Designing a minibinder for a Fusarium CENP-V/GFA domain-containing protein

The target is a CENP-V/GFA domain-containing protein from Fusarium, or possibly one domain of it.

Target sequence: MASPSNSSSKILEGGCLCEAVRYKISFPKDHSLSNDTLGCICQCTQCRKQTGSFFLATLTVPVSAIEWQGTSEDKIKRYRKSENIARGFCGDCGSFLFWHPDGQDISIATGSLDPLYLFGEGVEGKSEIPPDGYAKEIFSGHFNVEFCESEIKGVTDGMPILHKGKRCQGDSSKS

Starting binder sequence: VTYTRATMLRMIDFGEKIGIITPESAERLRRSLAERGERVSDDDDDDVRMIRFAFRKALRKTEDAEVRAQLERFLQ

This is the structural model for those sequences.
């Protein structure tokens, strides 16, 4: 991957499974992924149904920080349970990509980031990317864990990462 | 979390006042809220989720103690 040529200090790239949708996230050089509560792990029923997983992990960024590459925007489809929130996915392969309340920052599914940016290459000094990638920084203790009252007994209730962030109330198991 | 309609209106007004909810979004939210029952919950209501999302971001970014205290009260 080519090095960034702009003034940004951190670049994260990702996309959908079929690569028809690609994006690049650029942060200012003084932006901290660990000191802002930009990460979120949500266990609500909507997140589970939308992704097919026990929870959804996201990174929230300003819309201006994300650049959709090539014809990616033509491939994105949006589901709106209500008119105010878009749940974005690739129309070709179905990969879930983002949760976006209109007029607000966009929450990117962290699983759609490329492996290099998630967990790095394990070698210091080779590139601008930390040897362990960025996922560790994003989920380093200041992130939110949403809908903790919807924890699944014997499954998610014992996962260390779900007890590491700020645990937020909410129970969607009855909806 | 469940809010009364009156509390939701105060949250929308406050969010608009401090600039974290645009006037256009605030108008849309007020119109949508007028069609709701007396109480709304974030379990099934995307408007509640949207407002709380904006408030949580503001709480983490603002240094104004009175704004922070009010945001914390709304997010309880």
């Amino acid at each position: 991957m080519a090095s960034p040529s702009n003034s940004s200090s951190k670049i994260l790239e990702g996309g959908c499974l079929c690569e028809a949708v690609r994006y690049k996230i650029s942060f200012p050089k003084d932006h901290s992924l660990s000191n802002d509560t930009l990460g979120c792990i949500c266990q609500c029923t909507q997140c589970r149904k939308q992704t097919g997983s026990f929870f959804l992990a996201t990174l929230t960024v300003p819309v201006s920080a994300i650049e959709w590459q090539g014809t990616s925007e033509d491939k994105i489809k949006r589901y709106r349970k209500s008119e105010n929130i878009a749940r974005g996915f690739c129309g070709d392969c179905g990969s879930f990509l983002f949760w976006h309340p209109d007029g607000q920052d966009i929450s990117i599914a962290t699983g759609s980031l490329d492996p290099l940016y998630l967990f790095g290459e394990g070698v210091e000094g080779k590139s601008e990317i930390p040897p362990d990638g960025y996922a560790k920084e994003i989920f380093s203790g200041h992130f939110n864990v949403e809908f903790c009252e919807s924890e699944i007994k014997g499954v998610t209730d014992g996962m260390p990462i779900l007890h590491k962030g700020k645990r937020c109330q909410g129970d969607s198991s009855k909806s | 979390v469940t809010y009364t309609r009156a509390t939701m209106l105060r949250m929308i007004d406050f969010g608009e006042k401090i600039g974290i909810i645009t006037p256009e979004s605030a108008e849309r939210l007020r119109r949508s809220l007028a069609e709701r029952g007396e109480r709304v919950s974030d379990d099934d209501d995307d408007d509640v989720r949207m407002i709380r999302f904006a408030f949580r971001k503001a709480l983490r970014k603002t240094e104004d103690a009175e704004v922070r205290a009010q945001l914390e009260r709304f997010l309880q």

All structures and effects described here are a model's predictions, and none has been verified by experiment.

1. Problem: The binder's Asp44, in a loop, grazes the target's Gln46, Lys81 and Ser175. Its Asp46, on helix 3, lies against target Ser82 and Ile85, hydrogen-bonding to the serine and forming a salt bridge with Arg87. What do D44H and D46L do together? Solution: The modelled interaction gets weaker than in the parent, the best design so far, and the mutant cannot be placed reliably. Losing the salt bridge is a plausible cause, though either replacement could contribute.

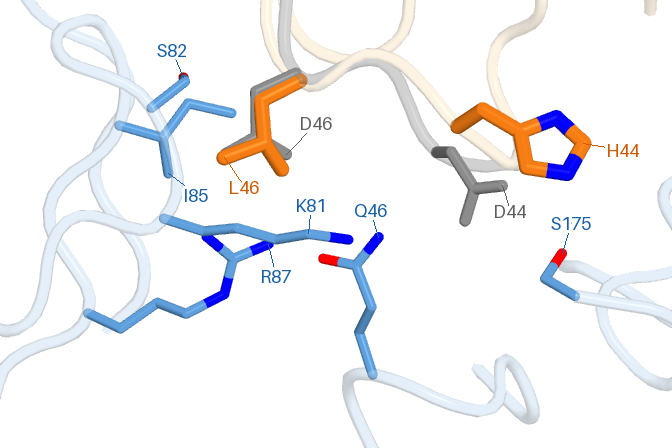
D44H and D46L overlaid on the parent's pose, with old side chains gray, new ones orange, and target residues, including Lys81 and Arg87, blue. Here and below, any dashes link polar atoms that lie close in one sampled model; some don't hold up in repeat predictions, and the text doesn't count them.

2. Problem: Binder Phe53, on helix 3, nestles among the target's Thr60, Trp99, Pro101, Gln104 and Asp105. What happens when F53H accompanies D46Y at the salt bridge? Solution: The predicted interaction weakens, with no dependable binding arrangement. Tyrosine lacks the negative charge, and histidine is more polar than phenylalanine, so both sites may suffer.

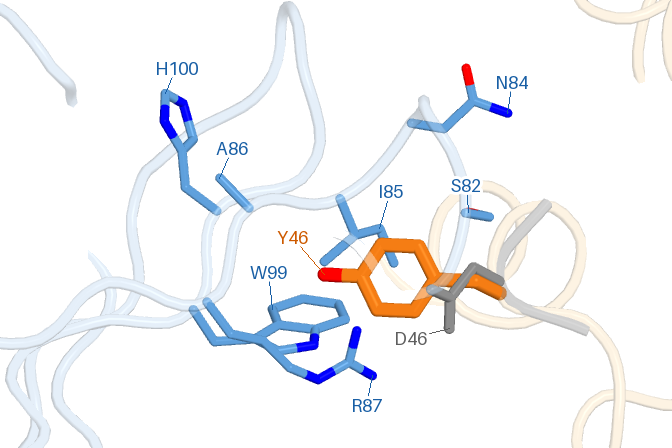
D46Y on the parent's pose, near target Ser82, Ile85 and Arg87.

3. Problem: On binder helix 2, Arg28 hydrogen-bonds to target Asn84, while Ala54 on helix 3 just reaches target Gln104. How does a mutant with R28Q and A54R fare? Solution: Its modelled interaction is weaker and its position uncertain. The shorter glutamine may miss Asn84, or the new arginine may crowd Gln104.

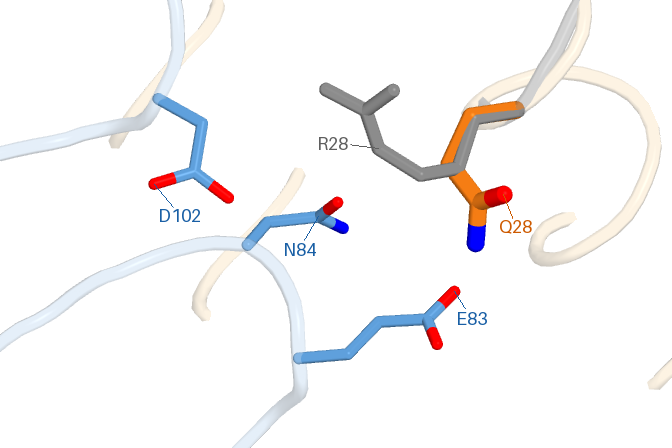
R28Q on the parent's pose, with target Glu83, Asn84 and Asp102.

4. Problem: What does D44V do alone, given how lightly the binder's Asp44 meets target Gln46, Lys81 and Ser175? Solution: The modelled interaction is essentially unchanged, and the parent stays. Val44 hydrogen-bonds through its backbone to target Lys81, and the acidic side chain appears dispensable.

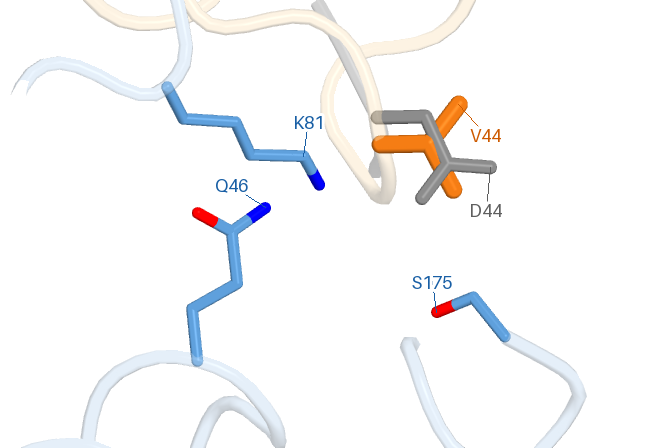
D44V beside target Gln46, Lys81 and Ser175.

5. Problem: Met50 and Phe53, on binder helix 3, both rest against target Pro101. What follows from M50I with F53A? Solution: The result is a weaker modelled interaction, without a trustworthy pose. Alanine removes the ring that covers target Trp99, and branched isoleucine may fit differently from flexible methionine, but their effects cannot be separated.

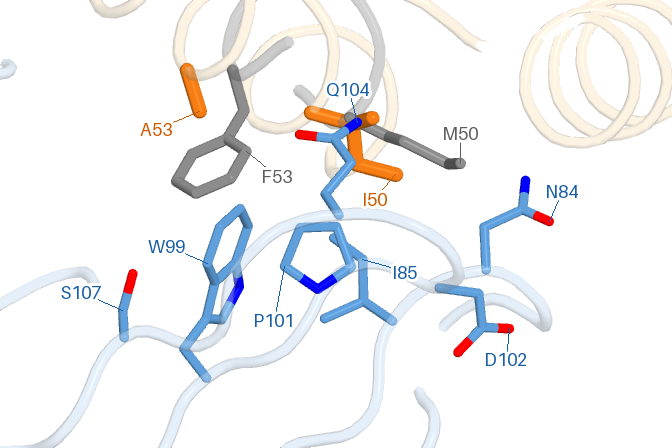
M50I and F53A with target Trp99, Pro101 and Gln104.

6. Problem: Neither the binder's loop residue Thr22 nor Val67 on helix 4 has a lasting contact with the target. Do T22L and V67I matter? Solution: Predicted strength holds about level, so neither is kept. Leu22 brushes target Gly103, Ile67 still has no regular partner, and binder Arg56 loses contact with target Cys168. Both positions seem peripheral.

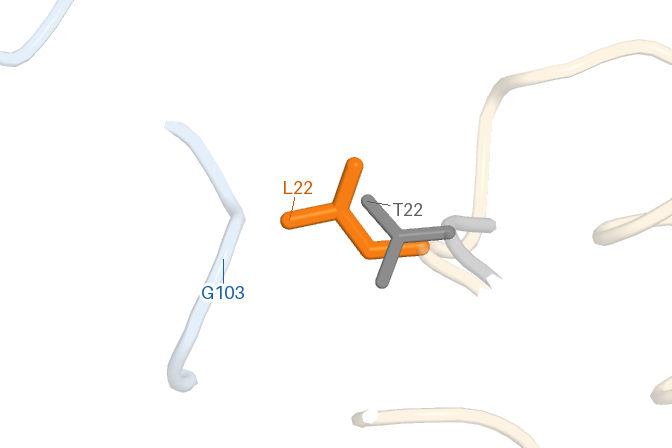
T22L next to target Gly103.

7. Problem: Binder Asp46 pairs with the target's Arg87. What does reversing its charge with D46R do? Solution: The modelled interaction gets weaker, and no clear placement emerges. This lone replacement shows that position 46 matters, probably because a long, positive side chain trades attraction to Arg87 for repulsion.

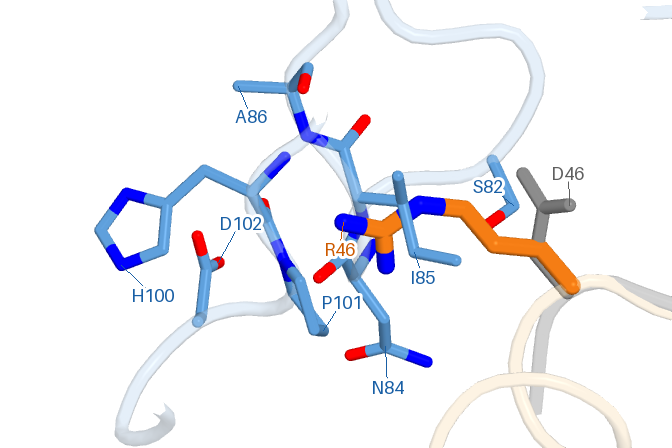
D46R on the parent's pose, near target Ser82, Asn84 and Ile85.

8. Problem: Arg49, on binder helix 3, leans against target Gln46 and Phe147, a turn away from the binder's Phe53 and its contact with target Trp99. How do R49Y and F53Y perform? Solution: Together they weaken the predicted interaction and leave the pose in doubt. A rigid ring may not suit position 49, or the added hydroxyl at 53 may be hard to bury.

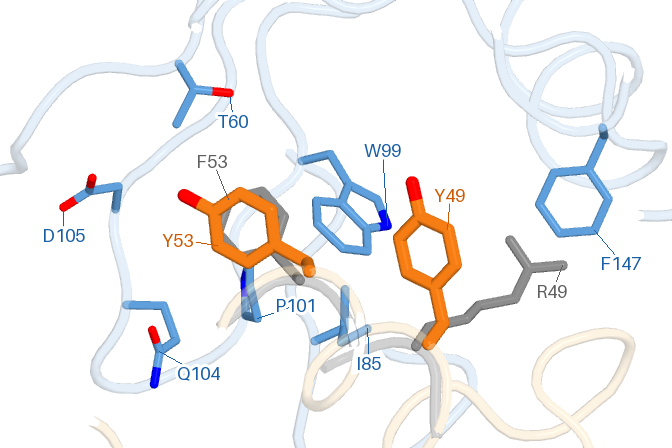
R49Y and F53Y on the parent's pose, with target Trp99, Pro101 and Phe147.

9. Problem: The binder's Ser25, on helix 2, skims target Asp102, and its Asp47, on helix 3, hydrogen-bonds to target Asn84. What comes of S25N and D47G? Solution: Little changes in modelled strength, and the parent is retained. Asn25 hydrogen-bonds to the backbone of Asp102, while Gly47 keeps only a faint contact with Asn84. The gain and loss may cancel.

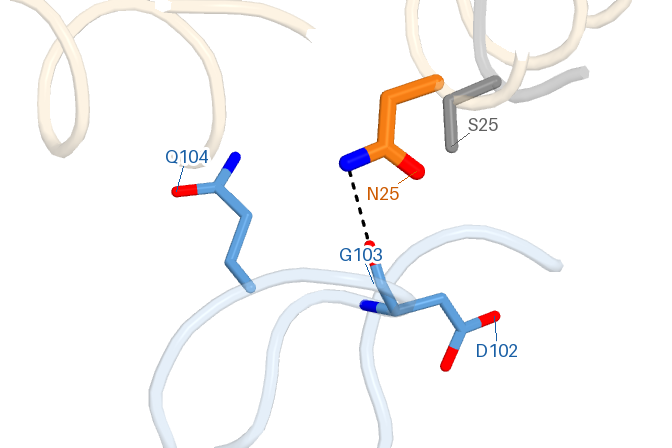
S25N with target Asp102, Gly103 and Gln104.

10. Problem: Binder Arg60, on helix 3, has marginal contacts with target Thr37 and His142. What if R60M joins D46R, the charge reversal opposite target Arg87? Solution: The modelled interaction is weaker than the parent's, with no reliable pose. D46R alone could account for that, leaving the effect of R60M unknown.

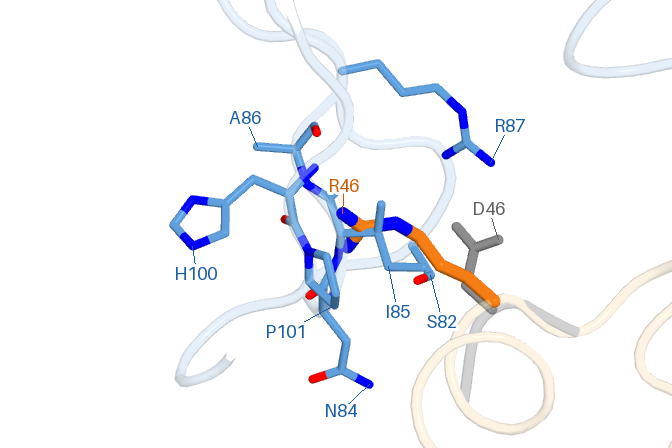
D46R on the parent's pose, with target Ser82, Ile85 and Arg87.

11. Problem: Met50, on binder helix 3, sits against target Pro101. What does M50Y do there? Solution: The modelled interaction gets much stronger, and this mutant becomes the parent. Tyr50 spreads across target Asn84, Ile85, Pro101, Asp102 and Gln104, and hydrogen-bonds to the backbone of Asp102. A broad ring with a polar tip probably fills this partly polar site better. That apparently outweighs costs elsewhere: binder Arg56 loses its salt bridge to target Glu146, and binder Asp42 and Asp43 approach the like-charged target Asp171 and Glu149.

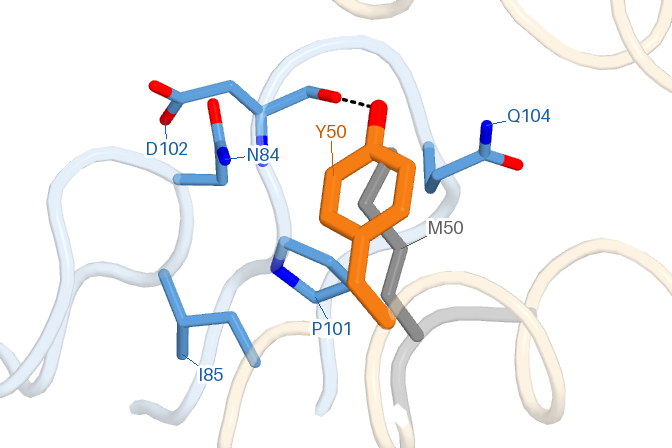
M50Y among target Asn84, Ile85, Pro101, Asp102 and Gln104.

12. Problem: In this parent, Ala54 lightly meets target Gln104. Binder Arg56, also on helix 3, lies along target Asp171, Ser172 and Ser173, with a salt bridge to the first and a hydrogen bond to the second. What do A54S and R56Q bring? Solution: A weaker modelled interaction. Ser54 hydrogen-bonds to Gln104, and Gln56 to Asp171 and Ser172, but the salt bridge goes, as does the bond from binder Asp47 to target Asn84. The new neutral bonds may not repay those losses.

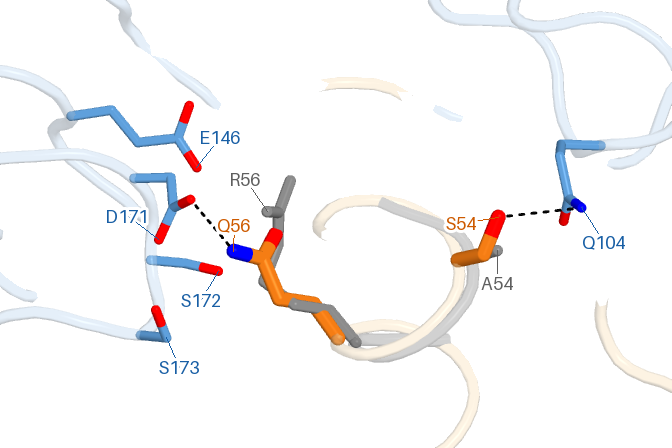
A54S and R56Q with target Gln104, Asp171 and Ser172.

13. Problem: How does the binder respond to A54L, which enlarges the side chain bordering target Gln104? Solution: The predicted interaction becomes much weaker, and the binder has no convincing placement. Leucine probably does not fit, a reminder that a light contact need not mean spare room.

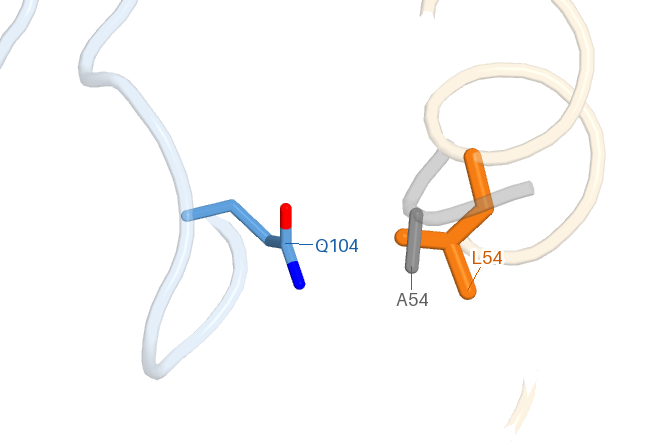
A54L beside target Gln104.

14. Problem: The binder's loop residue Ile21 grazes target Gln104, while its Phe53 contacts target Trp99, Pro101, Gln104 and Asp105. What is the effect of I21S with F53W? Solution: The modelled interaction weakens sharply. Ser21 has no consistent partner, and Trp53 meets target Thr60, Trp99 and Pro101 but no longer rests on Gln104 or Asp105. The binder shifts, losing the salt bridge from its Arg28 to target Asp102. The larger ring may force this move, although I21S could share responsibility.

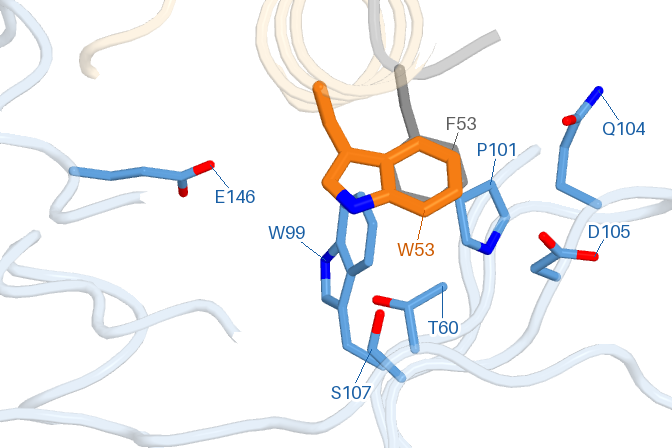
F53W with target Thr60, Trp99, Pro101 and Gln104.

15. Problem: Binder Ser25 now brushes target Asn84 and Asp102, and binder Asp46 still engages target Ser82, Ile85 and Arg87. Where do S25I and D46E lead? Solution: The modelled interaction gets stronger, and both replacements pass into the parent. Ile25 settles against Asp102, while Glu46 preserves the salt bridge and also reaches target Lys81. Elsewhere, binder Asp43 gains contact with target Phe147 and Gly170. Closer packing may explain the gain, but this mutant alone cannot assign it to either replacement.

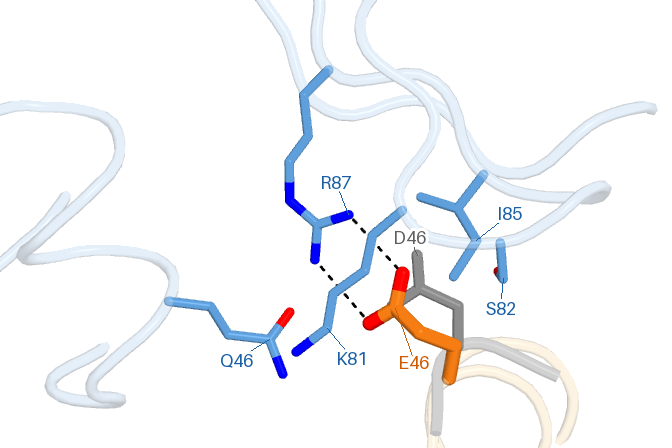
D46E with target Lys81, Ser82, Ile85 and Arg87.

16. Problem: Binder Glu46 touches target Lys81, Ser82 and Ile85 and pairs with Arg87. What happens when E46D shortens it again, with the binder's Ile25 left in place? Solution: The modelled interaction stays about the same, so the parent keeps Glu46. Asp46 has the same partners, suggesting that charge matters more than length here and that S25I supplies much of the preceding gain.

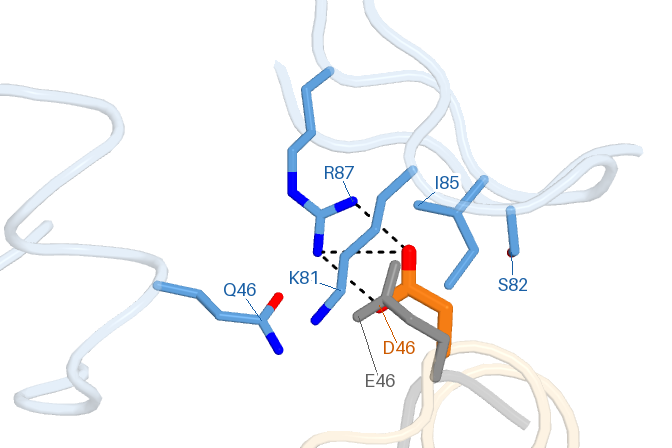
E46D with target Lys81, Ser82, Ile85 and Arg87.

The best design overall is mutant 15, which carries S25I, D46E and M50Y. Its interface is predicted with confidence, and its modelled interaction is much stronger than the starting binder's.

Final binder sequence: VTYTRATMLRMIDFGEKIGIITPEIAERLRRSLAERGERVSDDDDEDVRYIRFAFRKALRKTEDAEVRAQLERFLQ

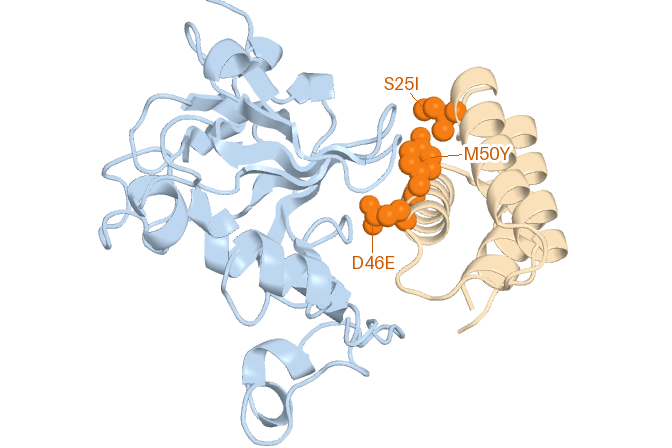
The final complex, with the target pale blue, the binder pale orange, and side chains that differ from the start as orange spheres.

The predictions favor a binder whose helix 3 carries the interface through three positions. Tyrosine at 50 covers the target surface around Ile85 and Pro101 and bonds to the backbone of Asp102. Either acidic residue at 46 pairs with target Arg87. Phenylalanine at 53 lies against target Trp99 and Pro101 and looks worth keeping, although every alternative comes paired with another replacement.

Around this core, the predictions favor isoleucine at binder position 25, against target Asp102. Positive side chains also meet the target's acids in the final model: binder Arg28 and Arg31 pair with Glu83, Arg56 with Glu146, and Lys57 and Arg60 with Asp105. Binder positions 22, 44 and 67 appear tolerant of change. The replacements to avoid are a positive charge at 46, a bulky side chain at 54 and, less certainly, any departure from phenylalanine at 53.